A largely helical protein surface poses a chemical problem: a binder must cover its nonpolar side chains without leaving nearby charges and backbone groups short of partners. The target here is an ArsR family transcriptional regulator from Staphylothermus, and the binder is a nanobody. All structures and binding effects are predictions from computer-built interfaces, not measurements.

Target: MDIRRVLESENDPDKLLGDILRVLAMYRKLWVSEIISEIASLRKTLGEEEVGEEQVREALYKLMNENIVVGDRRTRTTFRGSVEEYLVELNITSDLANLINRDERLRKYLTEKYEALKQLSEK

Starting binder: DVQLVESGGGLVQPGGSLRLSCAASESIYSGGPAAWYRQGPGEQRELVAVILSVGLTVYADSVKGRFTISRDNAKNMVYLLMSNLRPEDTAVYYCNRGRDGPWGQGTQVTVSS

This is the structural model for those sequences.
Amino acid sequence: MDIRRVLESENDPDKLLGDILRVLAMYRKLWVSEIISEIASLRKTLGEEEVGEEQVREALYKLMNENIVVGDRRTRTTFRGSVEEYLVELNITSDLANLINRDERLRKYLTEKYEALKQLSEK
Amino acid sequence: DVQLVESGGGLVQPGGSLRLSCAASESIYSGGPAAWYRQGPGEQRELVAVILSVGLTVYADSVKGRFTISRDNAKNMVYLLMSNLRPEDTAVYYCNRGRDGPWGQGTQVTVSS
């Protein structure tokens, strides 16, 4: 997989692969459900169409199969009890870190997201 | 529950320097994004800087070249080094960890002759 091409793509499915890399670069580890939620937030914040949950899962499995991300299947405690879910981490290399640090789409998302959080939030 | 405590504010002369600190309680996502905001007298709160655990930073235009955000992931600390301070930098400074993260109580920075 050409990571530079993926991060530069403006069209799905490569754009979605890039967006998964972006959200995992923001956080050290995310549950699959959190990746889905953050992708939805990213697309909404940038004024773009939503992506289906199954499309996100398919793209995520592609990244796992190519060892770009690492999934660890764990038991997660929720308000309804225990569920099994992958906890996912980006396998970051120095080349990937350099590409992420230059990524304008991620900078735009961060800027808009954090400007929207300027009011005090409830606990 | 994550709690944030800002510190390092104070009274300083124009051209001076201060280093703000943001301590957070431990969480499973301690490597997430961190941000500094400020709110001046009678003003809306504004973004100052954001930092990711991978090192990517974003700065407001008004502070570029004067302020540096940094983090120590092992200690779960975030810092804001403020240099060449101006009277218009006078504000309460707040740390935030982004989405659904808590706000701290803030630390007052006053830049005055």

Numbering is sequential along each chain, with no antibody scheme. Initially, the binder's Pro33, Ala35, Tyr37, Leu47 and Val50 gather around target Tyr114, while its CDR2 loop reaches target Met26, Asn101 and Leu110. Every mutation is in the binder, and each mutant is built on and compared with the reference, the best design so far.

With G31H and L56F, the predicted binding verdict is much worse. Position 31, in CDR1, barely reaches the target either way. In CDR2, Phe56 gains target Leu110 but loses Leu56's contact with target Leu106 and its backbone hydrogen bond to target Asn101, so the ring may fit poorly.

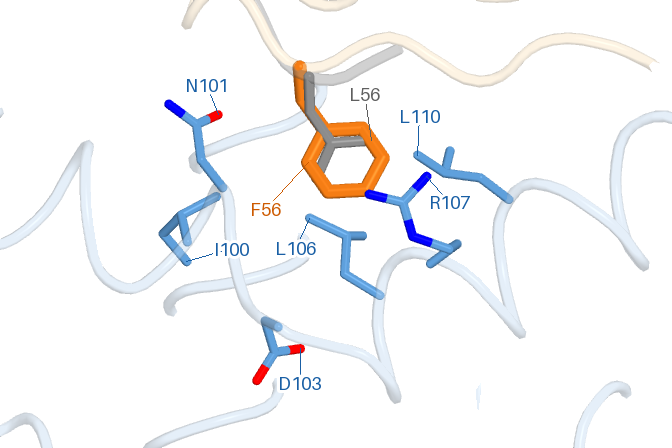
L56F near target Asn101, Leu106 and Leu110, with the old side chain gray, the new one orange and target residues blue. Here and below, any dashes link polar atoms that lie close in one sampled model; the text counts only contacts that most of the models share.

The I28F, P33W, L56Q, R97I mutant's affinity is estimated to be far below the reference's. No reliable pose emerges. Binder Pro33 and Leu56 both made nonpolar contacts, which a bulky indole and a polar amide might disrupt.

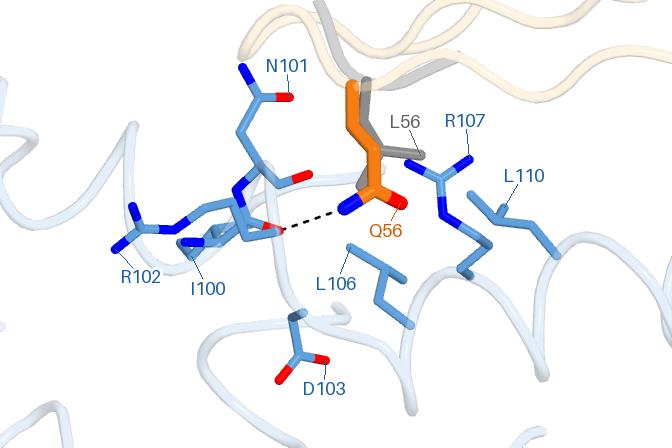
L56Q beside target Asn101, Leu106 and Arg107.

Following L52A and R99H, predicted affinity increases. Ala52 withdraws from target Met26 and Leu110, and CDR3 gives up Arg99's salt bridge to target Glu38. Binder Ser53 and Val54 now form backbone-to-backbone hydrogen bonds with target Met26 and Ala25, respectively, perhaps because the smaller alanine lets the loop approach. Both mutations enter the reference.

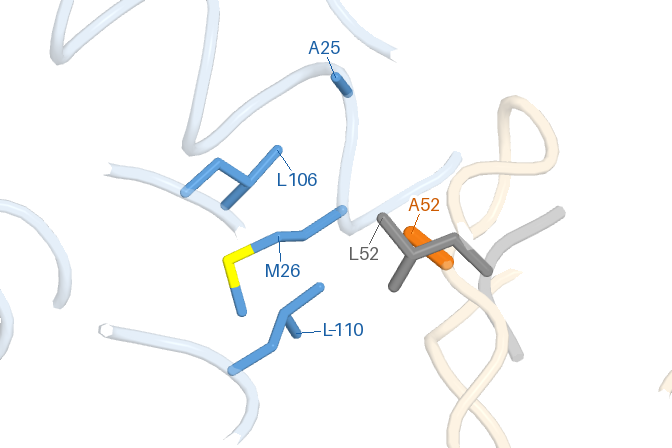
L52A beside target Ala25, Met26 and Leu110.

For V50L, V54F, G98R and D100S, the computed verdict is weaker binding. Leu50 and Phe54 touch more of the target, and the two CDR3 replacements make no lasting contact. The binder shifts, however, and its Pro33, Ala35 and Tyr37 lose interactions with target Tyr114.

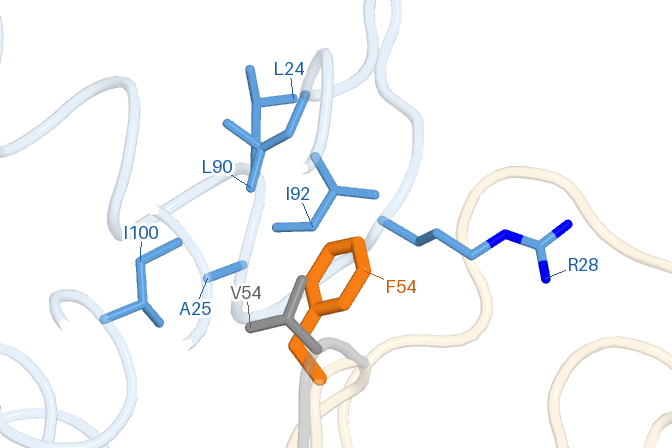
V54F among target Ala25, Arg28, Leu90 and Ile92.

The A35L, A52Y, V54R, G98L mutant is estimated to bind far more weakly than the reference. Tyr52 packs against target Met26, Tyr27 and Leu110, and Arg54 bonds to the target backbone. Yet the binder moves, its Pro33 loses its packing, and Leu35 lacks Ala35's contact with target Tyr114. The added bulk plausibly displaces it.

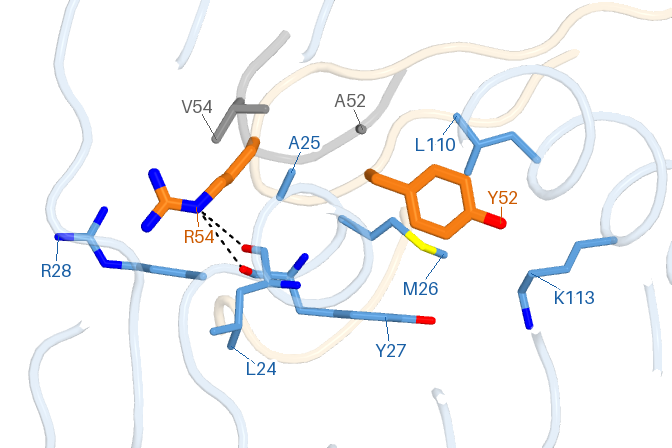
V54R and A52Y near target Leu24, Met26, Tyr27 and Leu110.

After V50F and S53I, predicted affinity falls sharply. The binder cannot be placed with confidence. Its Val50 lay against target Tyr114 and its Ser53 against target Tyr27, and either enlargement could be responsible.

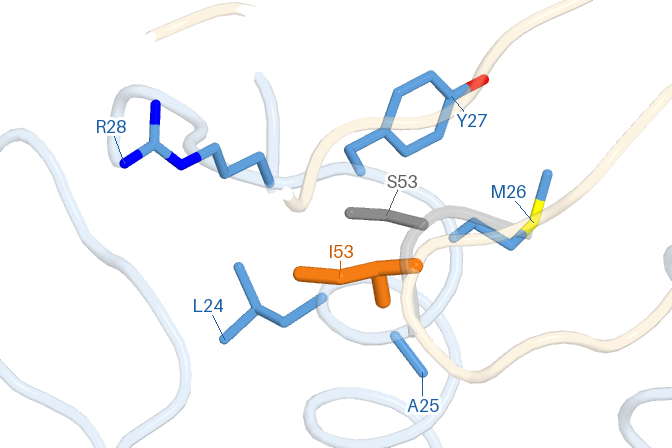
S53I beside target Met26 and Tyr27.

With P33S and D100S, the modelled verdict is poorer binding. Ser33 hydrogen-bonds to target Met26 and Tyr114 but gives up proline's packing on target Met26 and Tyr27, while Ser100 stays peripheral. The new bonds may not repay the lost nonpolar cover.

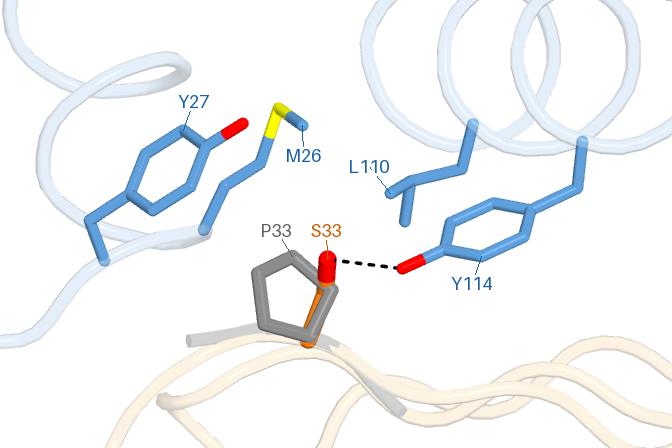
P33S among target Met26, Tyr27 and Tyr114.

The P33T, L56K mutant's estimated affinity is far lower than the reference's. Its pose is uncertain. The mutations put a hydroxyl by target Met26 and a charge by target Ile100 and Leu106, where both could be costly to bury.

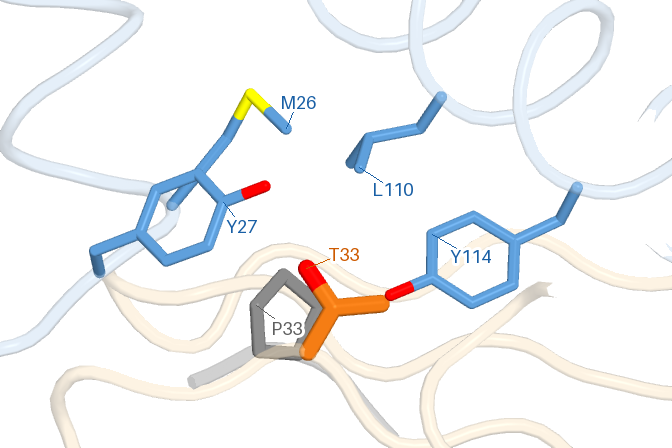
P33T laid onto the reference pose, beside target Met26, Tyr27 and Tyr114.

Following G32Q and A52L, predicted affinity is roughly maintained. Gln32, like the glycine, only brushes the target. Leu52 regains its packing on target Met26 and Leu110, while the backbone bonds from binder residues 53 and 54 disappear. This looks like an even trade, and the reference keeps Ala52.

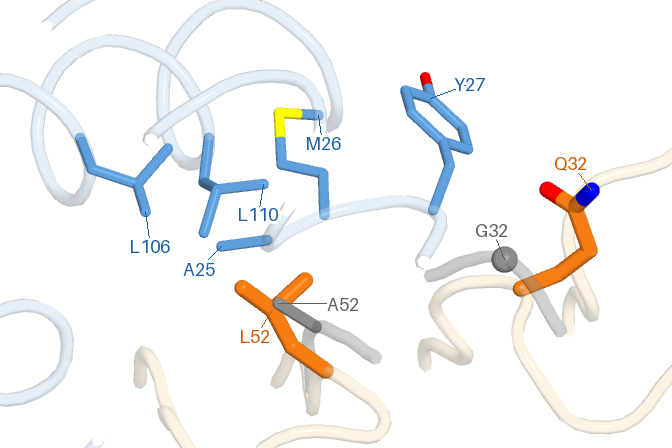
A52L and G32Q near target Met26, Tyr27 and Leu110.

For P33N and L56E, the predicted verdict is much weaker binding. No dependable pose is found. An amide and a carboxylate replace two nonpolar contact residues, and both may be better solvated with the proteins apart.

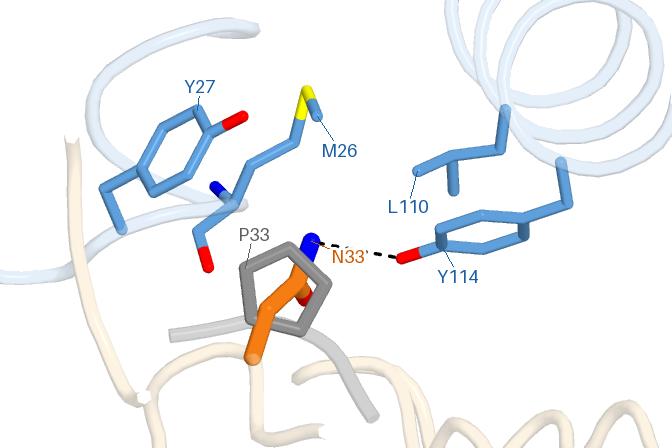
P33N beside target Met26, Tyr27 and Tyr114.

The V50S, V54T mutant is estimated to have far less affinity than the reference. Ser50 still touches target Tyr114, and Thr54 keeps the backbone bond to target Ala25. Binder Thr57 loses its bond to target Arg107, but others form to target Tyr114. The contacts hardly explain the drop, though burying two hydroxyls might.

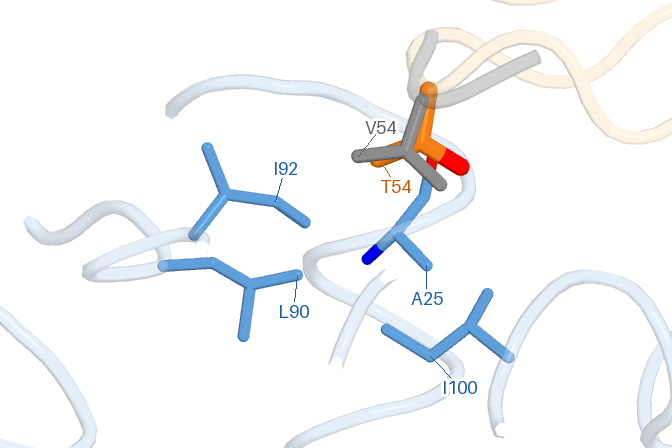
V54T near target Ala25, Ile92 and Ile100.

After T57L and V58M, computed affinity decreases greatly. Leu57 retains the backbone bond to target Arg107, and Met58 packs on target Arg107 and Leu110 as valine did. The contacts leave this loss unexplained.

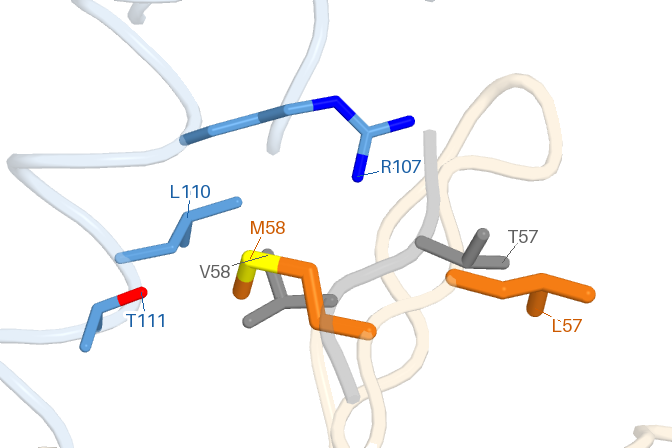
V58M and T57L beside target Arg107, Leu110 and Thr111.

With G31T, V50W, A52V and V54Y, the modelled verdict is far worse binding. Thr31 reaches target Arg28, and the three larger CDR2 side chains all add packing. Tyr54, however, loses the backbone bond to target Ala25, which suggests a crowded loop.

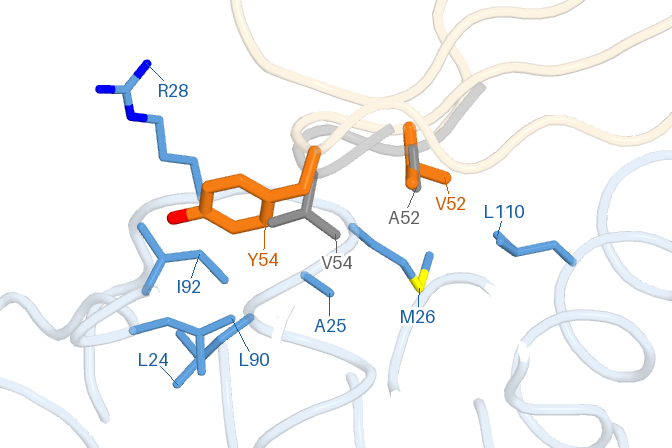
V54Y and A52V near target Ala25, Met26, Leu90 and Ile92.

The S53M, G101T mutant's affinity is estimated to exceed the reference's. Met53 keeps the backbone bond to target Met26 and extends its packing from target Tyr27 to Met26 and Arg28, as a long, flexible side chain can. Thr101, in CDR3, makes no steady contact, so methionine is the likelier contributor. Both are carried forward.

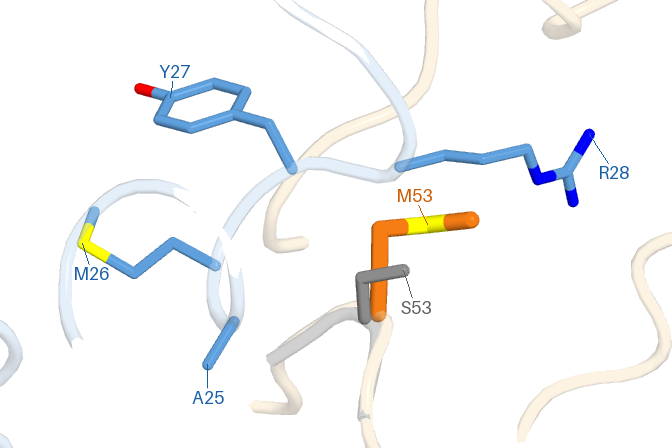
S53M against target Met26, Tyr27 and Arg28.

Following Y29E, P33Y, T57D and R97I, predicted affinity drops steeply. Glu29 reaches target Trp31, while Asp57 and Ile97 make little or no contact. Tyr33 loses proline's contacts with target Met26, Leu110 and Tyr114, and the binder shifts. The ring may be too large here.

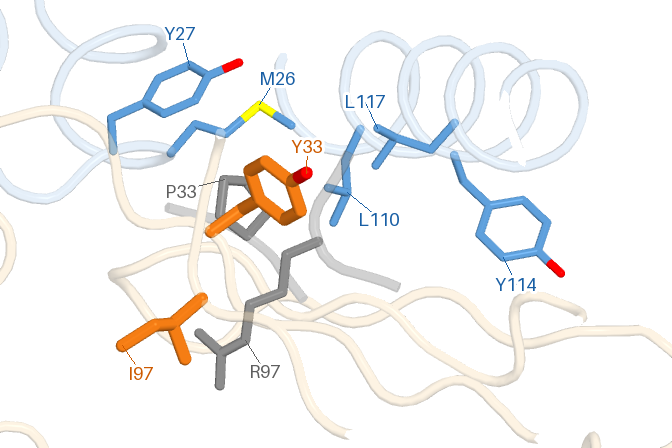
P33Y and R97I near target Met26, Tyr27, Tyr114 and Leu117.

For Y29F and M53F, the computed verdict is essentially unchanged binding. Phe29 has no steady partner. Phe53 preserves the backbone bond to target Met26 and the packing on target Tyr27 and Arg28, so a ring seems tolerated. The reference stays as it is.

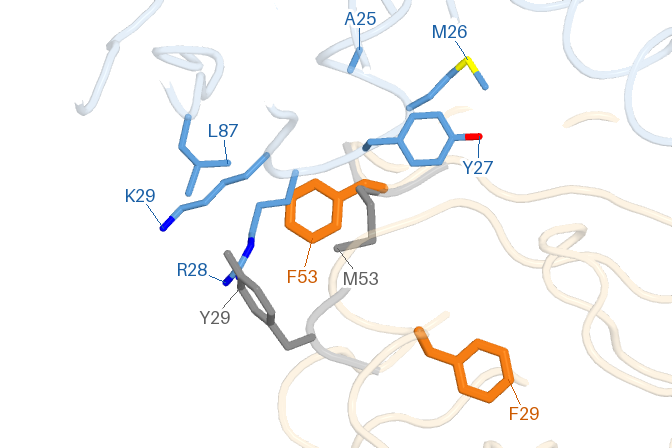
M53F and Y29F near target Met26, Tyr27 and Arg28.

The I28D, Y29F, P33L, M53F mutant is estimated to bind more tightly than the reference. Since Y29F and M53F together were neutral, the gain points to adding I28D and P33L, and only Leu33 of these touches the target. It packs on target Met26, Tyr27 and Lys113 and, having the backbone NH that proline lacks, bonds to the Met26 backbone. The binder shifts: its Ala35 and Tyr37 lose interactions with target Tyr114, while its Phe53 bonds to both target Ala25 and Met26, and its Gln44 to the backbone of target Glu122. All four mutations join the reference.

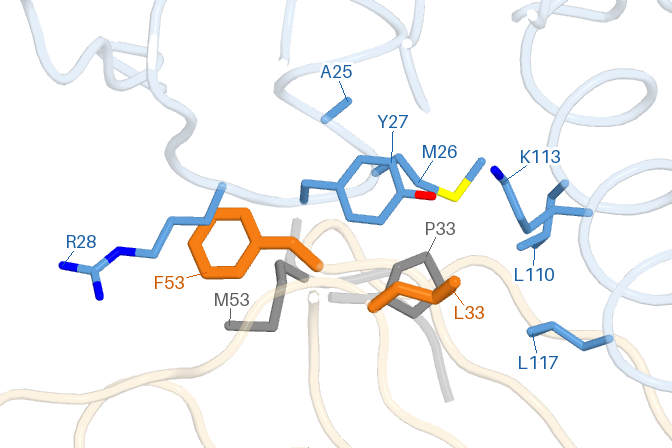
P33L and M53F among target Ala25, Met26, Tyr27, Arg28 and Lys113.

After S30G, L33A, F53R and G55F, predicted affinity decreases markedly. Gly30 loses serine's hydrogen bond to target Arg28, Ala33 no longer covers target Met26 and Tyr27, and Phe55 barely makes contact. Arg53 loses the backbone bond to target Met26 and brings a like charge to target Arg28. The binder shifts and recovers contacts with target Tyr114, apparently without making up the difference.

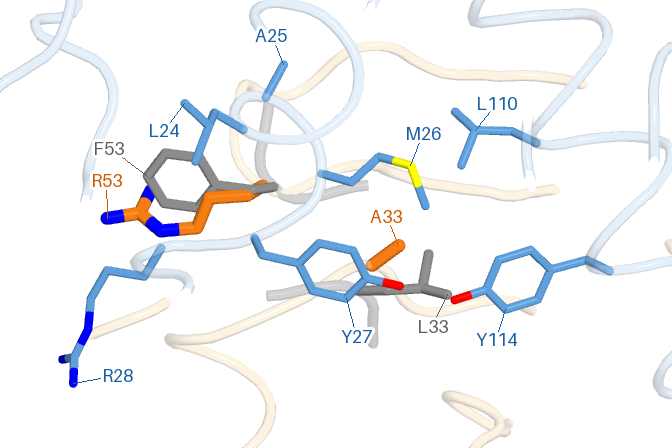
F53R and L33A near target Met26, Tyr27, Arg28 and Tyr114.

With A52G and L56Y, the predicted verdict is much poorer binding. Gly52 sheds the packing that alanine makes on target Met26 and Leu110 in the current pose. Tyr56 hydrogen-bonds to target Arg107 but leaves target Asn101 and Leu106. Either loss could matter.

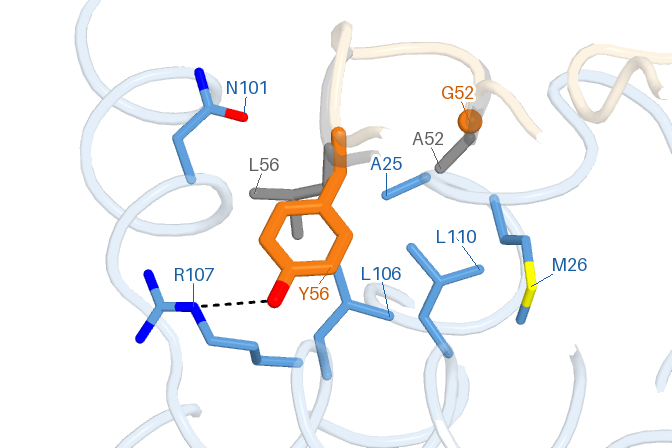
L56Y and A52G near target Met26, Leu106, Arg107 and Leu110.

The best design overall carries I28D, Y29F, P33L, L52A, S53F, R99H and G101T. Its modelled interface is confident, and it is predicted to bind far better than the starting nanobody.

Final binder: DVQLVESGGGLVQPGGSLRLSCAASESDFSGGLAAWYRQGPGEQRELVAVIAFVGLTVYADSVKGRFTISRDNAKNMVYLLMSNLRPEDTAVYYCNRGHDTPWGQGTQVTVSS

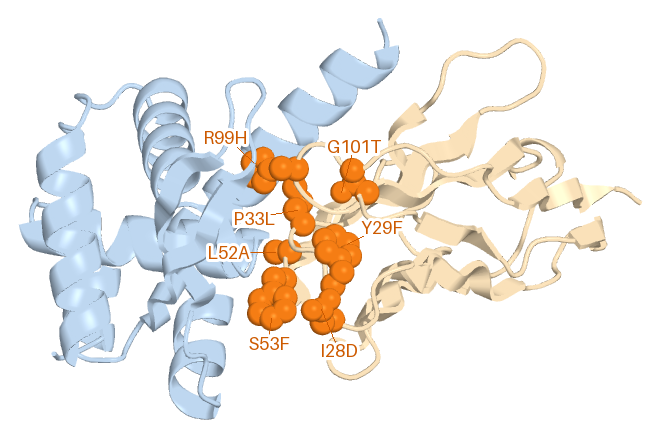
The final complex, with the target pale blue, the binder pale orange and side chains that differ from the start as orange spheres.

For this target, the predictions favor a binder that pairs its backbone with target Ala25 and Met26, through positions 33, 53 and 54, and surrounds those bonds with nonpolar packing. They favor leucine at binder position 33 to cover target Met26 and Tyr27, and methionine or phenylalanine at 53 against target Arg28, which binder Ser30 also engages. At 52, alanine accommodates the backbone pairing and leucine fares similarly, whereas mutants with glycine, valine or tyrosine fare badly.

The rest of the interface favors the original aliphatic side chains: binder Leu47, Val50 and Val58 along the helix bearing target Tyr114, Val54 by target Ala25, and Leu56 by target Asn101 and Leu106. The predictions discourage large rings or polar groups at binder positions 33, 50, 54 and 56, even when these add contacts. Because mutations always came in groups, these preferences are inferred from recurring patterns, and none is established in isolation.